Q: What chemical problem does this site pose?

A: The target, a DUF6894 domain-containing protein from Microvirga, presents hydrophobic side chains on strands, loops and a helical face, interspersed with charged ones. A nanobody has to cover the greasy patches without burying those charges unpaired.

Q: Here is the target: MPRLFFHVRFDHHSRSRDELGLDFPDVETACAEAVRAAKDLRDEFVAQGQNLRDYVIEVENVSGELVFRLPFSELFDA

And here is the starting nanobody: EVQLQASGGGLVQAGGSLRLSCAASGSIFNIIIVAWYRQSPGKERELVAKSIDGTTNYADSVKGRFTISNDAAKNTVDLQMNSLKPEDTAVYYCNALFLVRDGSRLVVENVWGQGTQVTVSS

Modelled complex:
């Protein structure tokens, strides 16, 4: 079961890091969960009046390799 | 469950200082947004300070006097209040947006701490 880390990037120098990660059956399942969480985060950011178009969810494996990148701007454009 | 506990309130003379602290406890989480609000009797709760992406925003009434910091520890958020005025008298609340792990799920939680009373005497 791959362990994946779900970071929220706010800008080039700053992100909220997931230090523990989560185990998933596969990367596809983890990406689906990232999309679900991103939509919930979007709703909270909007409710608080934040402009989140530059924010990104970065999903990394245990080696620190980026396996999925979800810019919040793509949630608005859909 | 993630819970917030605010502390550090009390009675202080005008021109004095206080440091409020908001401690997070419970499940393992990522802190996304942290904020301090205050509420005076008969008034609506108002934003005092907010920290997102390392960027801080302050109410005009507290700019230059209050400083929010969430860098010292992932589980604590502090509000340093200097040059206090009687108008700063209020119950202060901390608020945070968390990304919480629940089994194989990522859950977004907006959590409020219990208030801590700050009273500034003239």
């Amino acid at each position: 079961m791959p362990r994946l880390f779900f970071h929220v990037r706010f800008d080039h120098h700053s992100r909220s890091r997931d230090e523990l990660g989560l185990d998933f059956p596969d990367v596809e399942t983890a990406c689906a969960e990232a999309v679900r969480a991103a939509k919930d985060l979007r709703d909270e950011f909007v409710a608080q009046g934040q402009n989140l178009r530059d924010y990104v969810i970065e999903v990394e494996n245990v080696s620190g390799e980026l396996v999925f990148r979800l810019p919040f701007s793509e949630l608005f454009d859909a | 469950e993630v819970q917030l506990q605010a502390s550090g309130g009390g009675l202080v003379q005008a021109g004095g200082s206080l440091r409020l602290s908001c401690a997070a406890s419970g499940s393992i989480f990522n802190i996304i947004i942290v904020a301090w609000y205050r509420q005076s009797p008969g008034k609506e709760r108002e934003l005092v300070a907010k920290s997102i992406d390392g960027t801080t925003n302050y109410a005009d009434s507290v700019k230059g006097r209050f400083t929010i910091s969430n860098d010292a520890a992932k589980n604590t958020v502090d509000l340093q209040m200097n040059s206090l005025k009687p108008e700063d008298t209020a119950v202060y609340y901390c608020n945070a947006l968390f990304l919480v792990r629940d089994g194989s799920r990522l859950v977004v939680e907006n959590v409020w701490g219990q208030g801590t009373q700050v009273t500034v005497s003239s």

How should I read the comparisons?

A: All structures and outcomes here come from computation, not measurement. Numbering is sequential along each chain, with no antibody scheme. Every trial is compared with the reference, the best design so far. Swapped residues belong to the binder, and the residues they touch belong to the target.

Q: Trial 1 is I32->V in CDR1, where isoleucine rests on target V8, F10 and F45. What happens?

A: Predicted binding is weaker. Valine keeps F10 and F45 but loses V8, so it is probably too short to fill this hydrophobic patch.

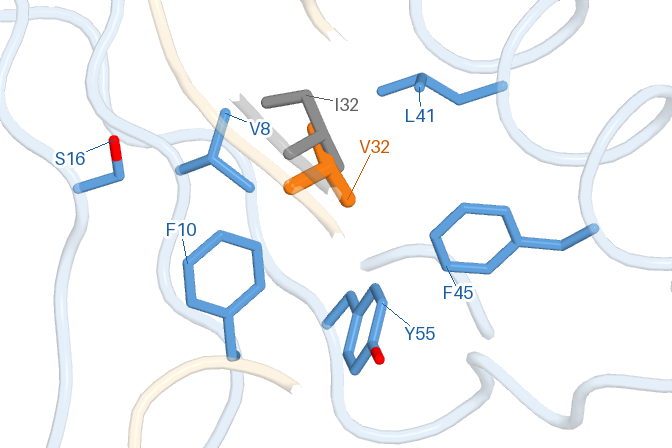
I32->V near target V8, F10 and F45, with the old side chain gray, the new one orange and target residues blue. Each close-up shows one of several predicted models, with close polar atoms joined by dashes; some don't hold up in repeat predictions, and the text doesn't count them.

Q: Trial 2 is I28->D, at a CDR1 position lying against target L20.

A: It outperforms in silico and becomes the reference. Aspartate still touches L20, and binder R101 adds packing to its salt bridge with target D18. These small shifts hardly explain the gain; a polar residue may simply suit this edge.

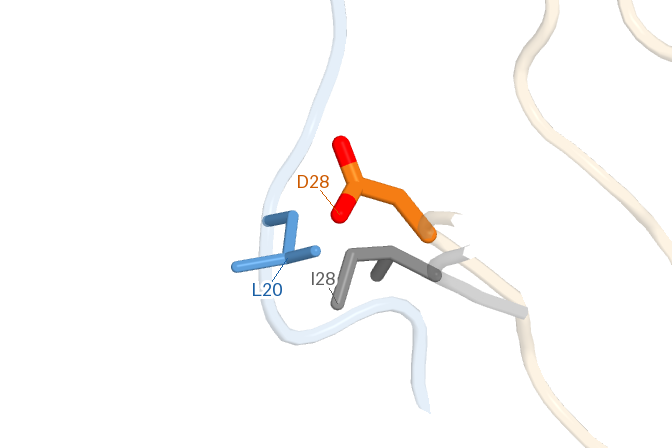
I28->D beside target L20.

Q: Trial 3 is L99->H/G103->I/S104->W in CDR3. L99 grazes target F6, V8 and A37, G103 grazes L22, and S104 grazes L22, F24 and E33.

A: Predicted binding is far weaker, and no reliable pose emerges. Added bulk or lost glycine flexibility could disturb the loop, but no single swap can be blamed.

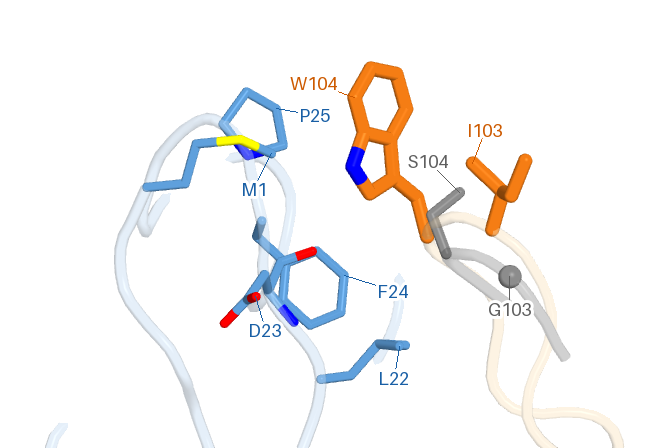
G103->I/S104->W near target L22, F24 and P25.

Q: What about trial 4, N30->F? This CDR1 asparagine hydrogen-bonds to target S16 and lies against R17.

A: The variant underperforms in silico. Phenylalanine meets R17 and D18 but cannot make the side-chain hydrogen bond. CDR1 seems to shift: the backbone bond to S16 passes from binder I31 to I32, which loses target F45.

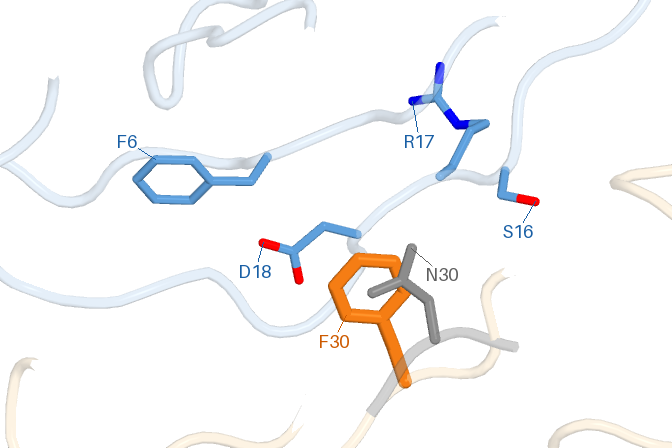
N30->F near target S16, R17 and D18.

Q: Trial 5 is N30->W/R101->Y/S104->L. N30 has those same contacts, R101 pairs with target D18 and touches L22, and S104 only skims L22, F24 and E33.

A: Predicted binding is stronger, and all three swaps enter the reference. W30 covers target F6, R17, D18 and L20. Y101 spreads over F6, D18, L20, G21 and L22, hydrogen-bonding to D18, while L104 reaches F24 and P25. Binder K50 also gains a hydrogen bond to target Q50. Broader coverage of the target loop probably helps, though this trial cannot divide the credit.

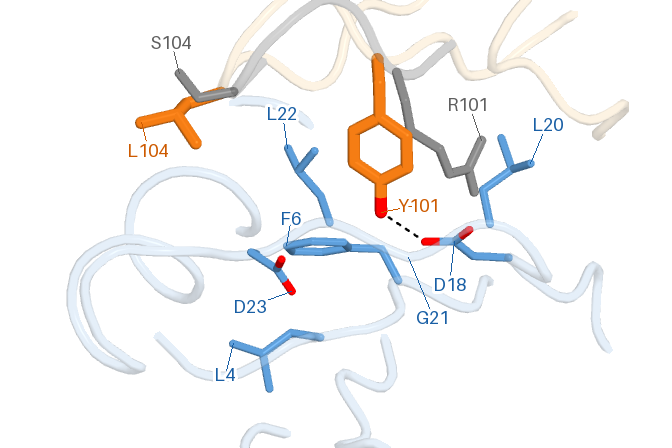
R101->Y/S104->L near target F6, D18, L20 and L22.

Q: Trial 6 is I32->V/L104->Y/V108->L. I32 sits on target V8, F10 and F45, L104 on F24 and P25, and V108 on D40 and L41.

A: It underperforms in silico by a wide margin. V32 leaves F45 for S16, Y104 makes only glancing contact, and L108 trades D40 for A37. Binder I33 loses F45 too, so poorer cover of that ring may contribute.

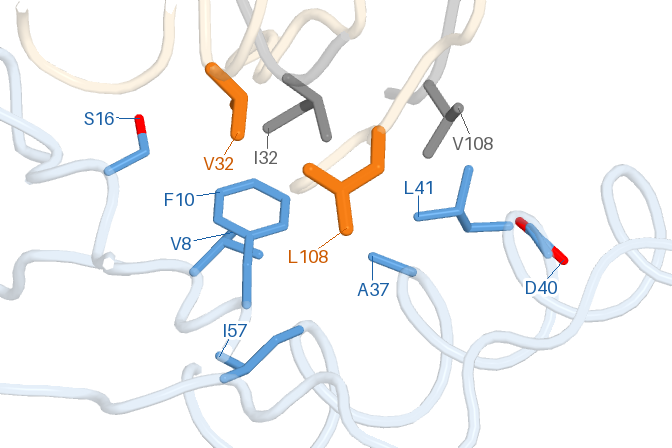
I32->V/V108->L near target V8, F10, A37 and L41.

Q: Trial 7 is D53->E/T55->I/Y101->R. In CDR2, D53 touches target F10, S14 and R15, bonding to the R15 backbone, and T55 brushes S14. Y101 spans F6 and the loop around D18.

A: Predicted binding is much weaker. E53 loses the backbone bond, I55 merely brushes D11 and S14, and R101 keeps only L20 and L22. Lost hydrogen bonds and lost aromatic packing are both plausible causes.

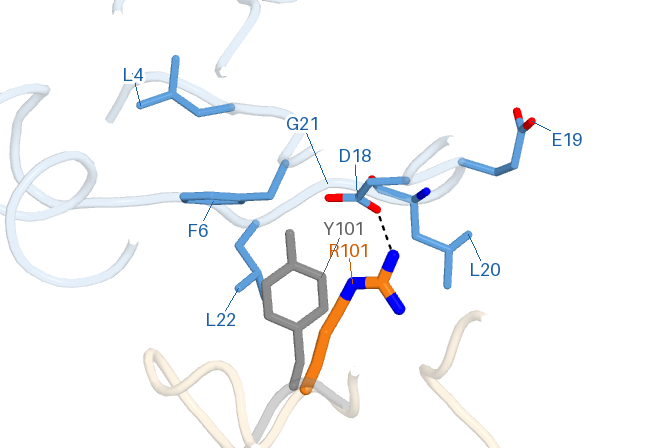
Y101->R near target F6, D18, L20 and L22.

Q: Trial 8 is I32->L/D53->N, changing the contact with target V8, F10 and F45 and the one with F10, S14 and R15.

A: Predicted binding is about the same, so the reference stays. L32 touches V8 and L41, leaving both phenylalanines. N53 keeps the R15 backbone bond and adds a hydrogen bond to S14. The swaps may each be tolerated, or may offset one another.

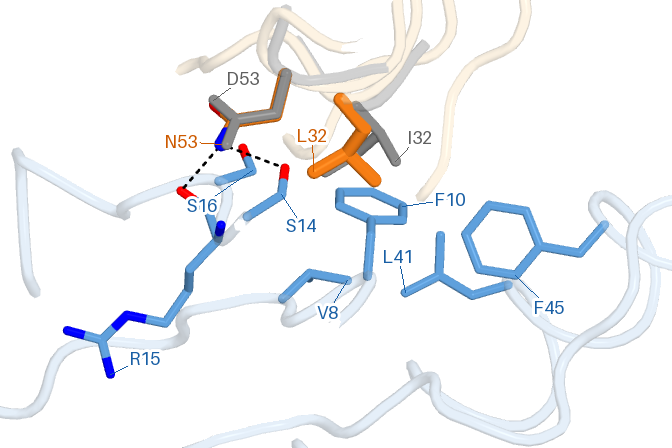
I32->L/D53->N near target V8, F10, S14 and R15.

Q: In trial 9, D28->Y replaces an aspartate that now hardly reaches target L20.

A: The design underperforms heavily in silico. Tyrosine gains no real contact, while binder W30 loses target L20 and binder L99 loses target L41. Aspartate is favored over both isoleucine and tyrosine here, perhaps through an indirect effect on CDR1's shape.

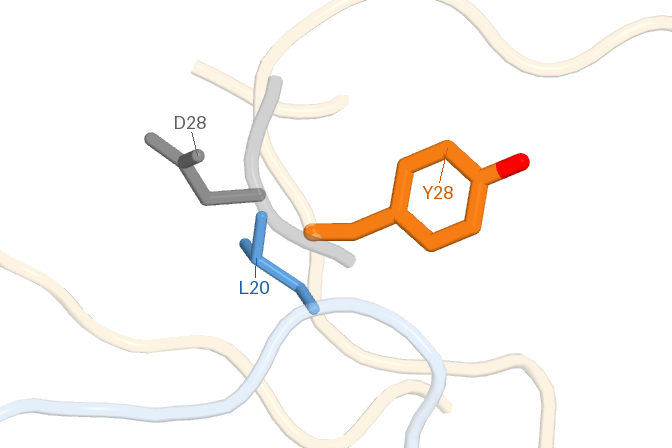
D28->Y beside target L20.

Q: Trial 10 is I32->Q/L106->W. I32 covers target V8, F10 and F45. L106, in CDR3, nestles against F6, E33 and A37, with a backbone hydrogen bond to E33.

A: Predicted binding is far weaker. Q32 gives up the hydrophobic patch for a hydrogen bond to S16. W106 reaches L22, F24 and A34 but loses A37, and its backbone bond moves to R36. Either polarity at 32 or bulk at 106 could be responsible.

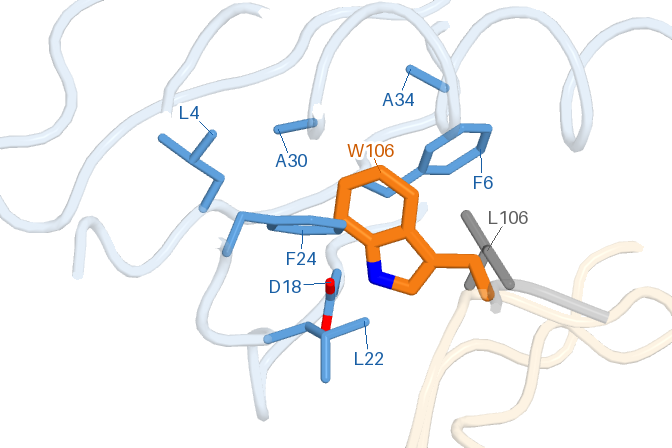
L106->W near target F6, L22, F24 and A34.

Q: Trial 11 is F29->L/D53->E/L104->F. F29 grazes target L20, D53 bonds to the R15 backbone, and L104 lies on F24 and P25.

A: Predicted binding is weaker. L29 remains peripheral, E53 again lacks the backbone bond, and F104 exchanges F24 and P25 for L22. Glutamate may be too long for that bond, though its effect is not isolated.

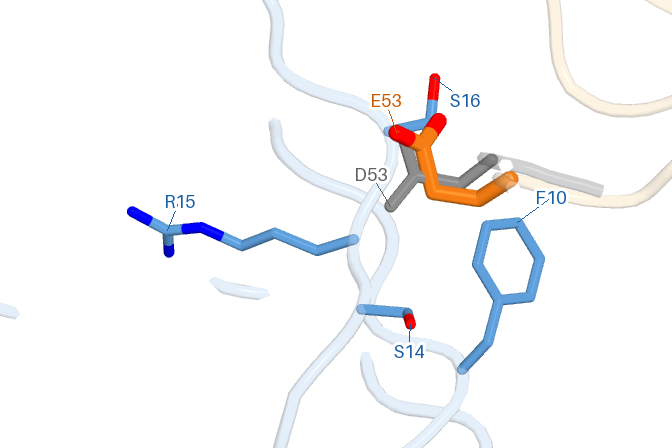
D53->E near target F10, S14, R15 and S16.

Q: Trial 12 is W30->R/I32->P/I33->A. W30 covers target F6, R17, D18 and L20; I32 covers V8, F10 and F45; I33 touches F45 and Q50.

A: It greatly underperforms in silico, with no dependable binding arrangement. Much of CDR1's hydrophobic surface goes at once, and proline may also distort the backbone.

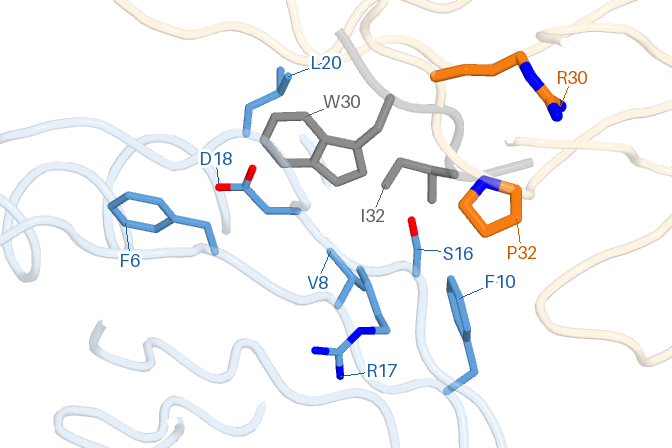
W30->R/I32->P laid onto the reference pose, near target F6, V8, F10 and D18.

Q: Trial 13 is F29->Y/I32->F/L97->F. F29 skims target L20, I32 sits on V8, F10 and F45, and L97 in CDR3 meets E44 and F45.

A: Predicted binding is much weaker. Y29 stays marginal, F32 trades V8 for L41, and F97 adds Q48. Binder K50 and D53 lose their hydrogen bonds to target Q50 and R15, suggesting that the larger rings displace CDR2.

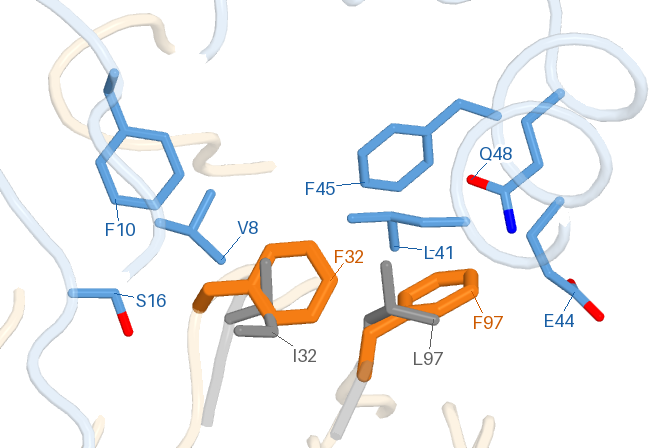
I32->F/L97->F near target F10, L41, F45 and Q48.

Q: Trial 14 is I31->L/R105->N/L106->N. The I31 backbone bonds to target S16, R105 forms a salt bridge with E33 near the like-charged R36, and L106 sits against F6, E33 and A37.

A: The variant underperforms severely in silico and finds no trustworthy pose. Asparagines can supply neither the salt bridge nor leucine's nonpolar surface, which may loosen CDR3 from the helix. The part played by I31->L is unknown.

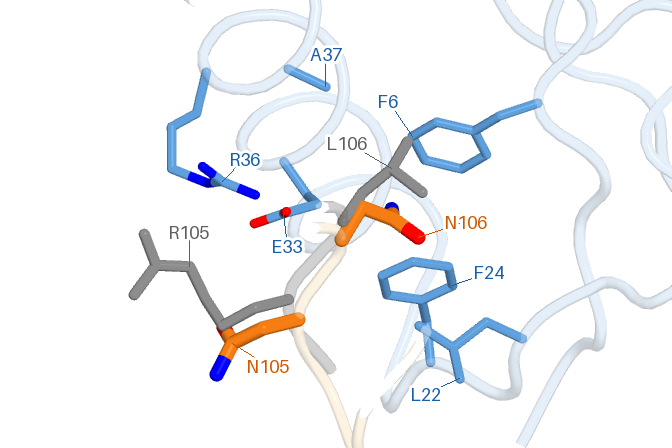
R105->N/L106->N near target F6, E33, R36 and A37.

Q: Trial 15 is L106->M alone, at that same contact with target F6, E33 and A37.

A: Predicted binding is weaker. Methionine keeps all those partners and the backbone bond, though elsewhere binder W30 loses target R17 and binder K50 loses target Q50. Branched leucine may fit more snugly than a flexible, straight chain.

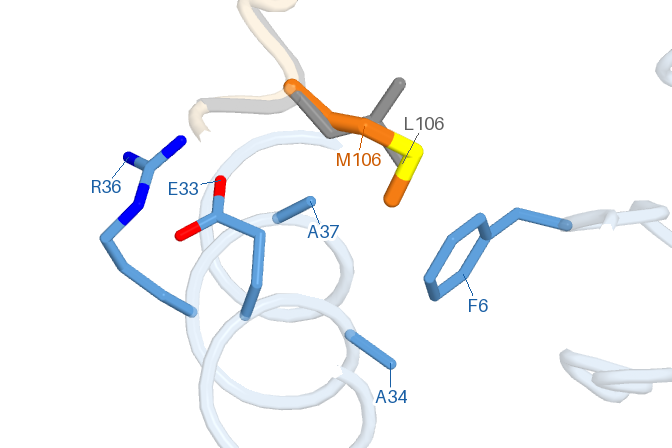
L106->M near target F6, E33 and A37.

Q: Trial 16 is G103->P, where glycine only brushes target L22.

A: In silico it underperforms by a large margin. Proline makes no lasting contact, and binder I31 and K50 lose their hydrogen bonds to target S16 and Q50. CDR3 may need a backbone shape that glycine allows and proline forbids.

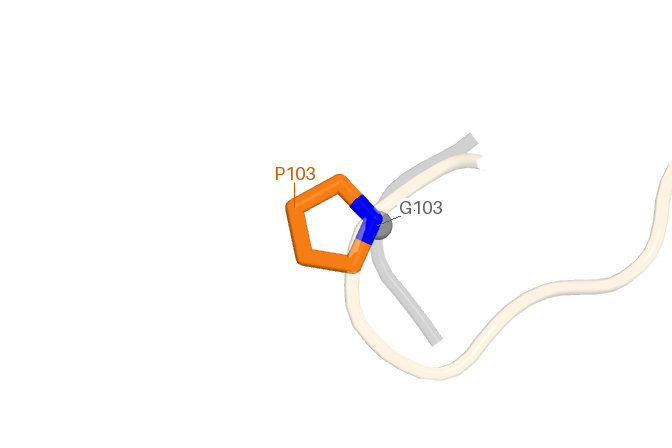
G103->P, with no target residue close enough to be drawn.

Q: Trial 17 is Y101->R by itself. The tyrosine covers target F6, D18, L20, G21 and L22 and hydrogen-bonds to D18.

A: Predicted binding is far weaker. Arginine touches L22 and bonds to the G21 backbone, but lies near the like-charged target R3 and does not recover its earlier salt bridge with D18. This isolates the tyrosine's value in this reference, probably as a broad ring that also offers a hydrogen bond.

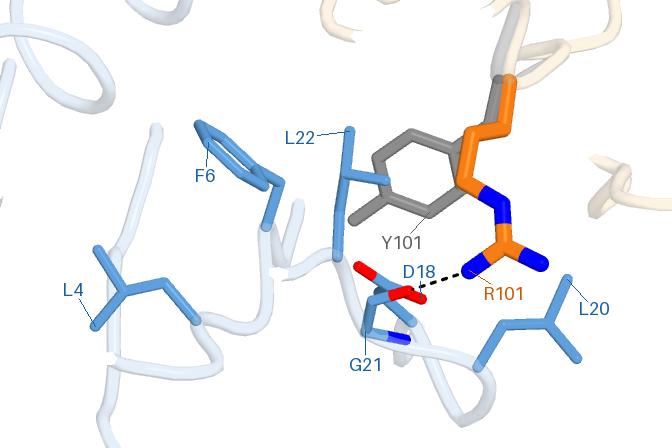
Y101->R near target F6, D18, G21 and L22.

Q: Trial 18 is V34->A/F98->L, in CDR1 and CDR3. Neither residue has a consistent target contact.

A: The pair outperforms in silico and is carried into the reference. Neither new residue engages the target, and binder W30 and I32 even lose target R17 and V8. Contacts do not explain the gain; smaller side chains might let the loops settle differently.

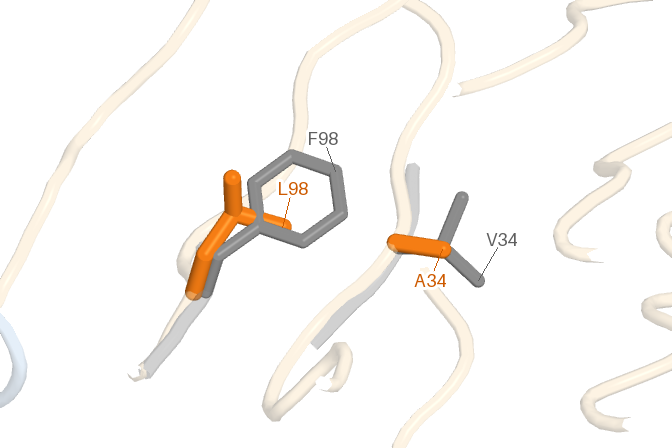
V34->A/F98->L, with no target residue near enough to be shown.

Q: Trial 19 applies L106->M to this reference, where leucine still meets target F6, E33 and A37.

A: Predicted binding is weaker here too, so leucine stays. The contacts are unchanged, leaving a subtle difference in fit as the likeliest reason.

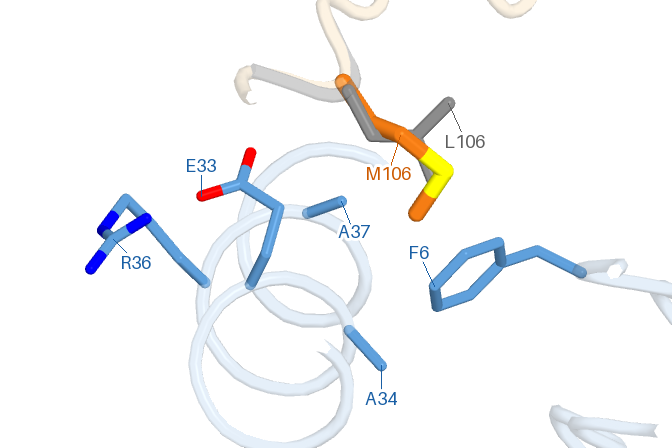
L106->M beside target F6, E33 and A37.

Q: Which design is best overall?

A: The one from trial 18, carrying I28->D/N30->W/V34->A/F98->L/R101->Y/S104->L. Its interface is confidently modelled, and its predicted binding is far stronger than the starting nanobody's.

Its sequence is: EVQLQASGGGLVQAGGSLRLSCAASGSDFWIIIAAWYRQSPGKERELVAKSIDGTTNYADSVKGRFTISNDAAKNTVDLQMNSLKPEDTAVYYCNALLLVYDGLRLVVENVWGQGTQVTVSS

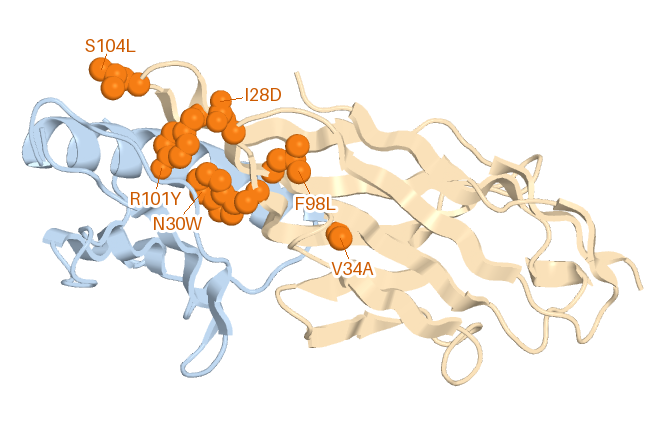
The whole final complex, with the target pale blue, the binder pale orange and side chains that differ from the start as orange spheres.

Q: So what does this target want from a binder?

A: The predictions favor aromatic cover over target F6 and the loop from D18 to L22. Binder Y101 has the clearest support. W30 and L104, the latter on target F24 and P25, arrived with it and were never tested singly.

Elsewhere they favor medium-sized, branched hydrophobic side chains: binder I32 on target F10 and F45, and binder L106 against target F6 and A37. Binder I33, I52, L97, L99 and V108 complete the modelled cover of target F10, L41 and F45.

Polar contacts border this surface. The binder's I31 backbone bonds to target S16, its K50 to target Q50 and its N110 to target E44, while its R105 pairs with target E33. Aspartate or asparagine at binder 53 reaches the target's R15 backbone.

Away from the main contacts, the predictions favor binder D28, G103 and the A34/L98 pair. They argue against tyrosine at 28, phenylalanine at 30, valine at 32, arginine at 101, proline at 103 and methionine at 106, each of which underperforms in silico as a single swap.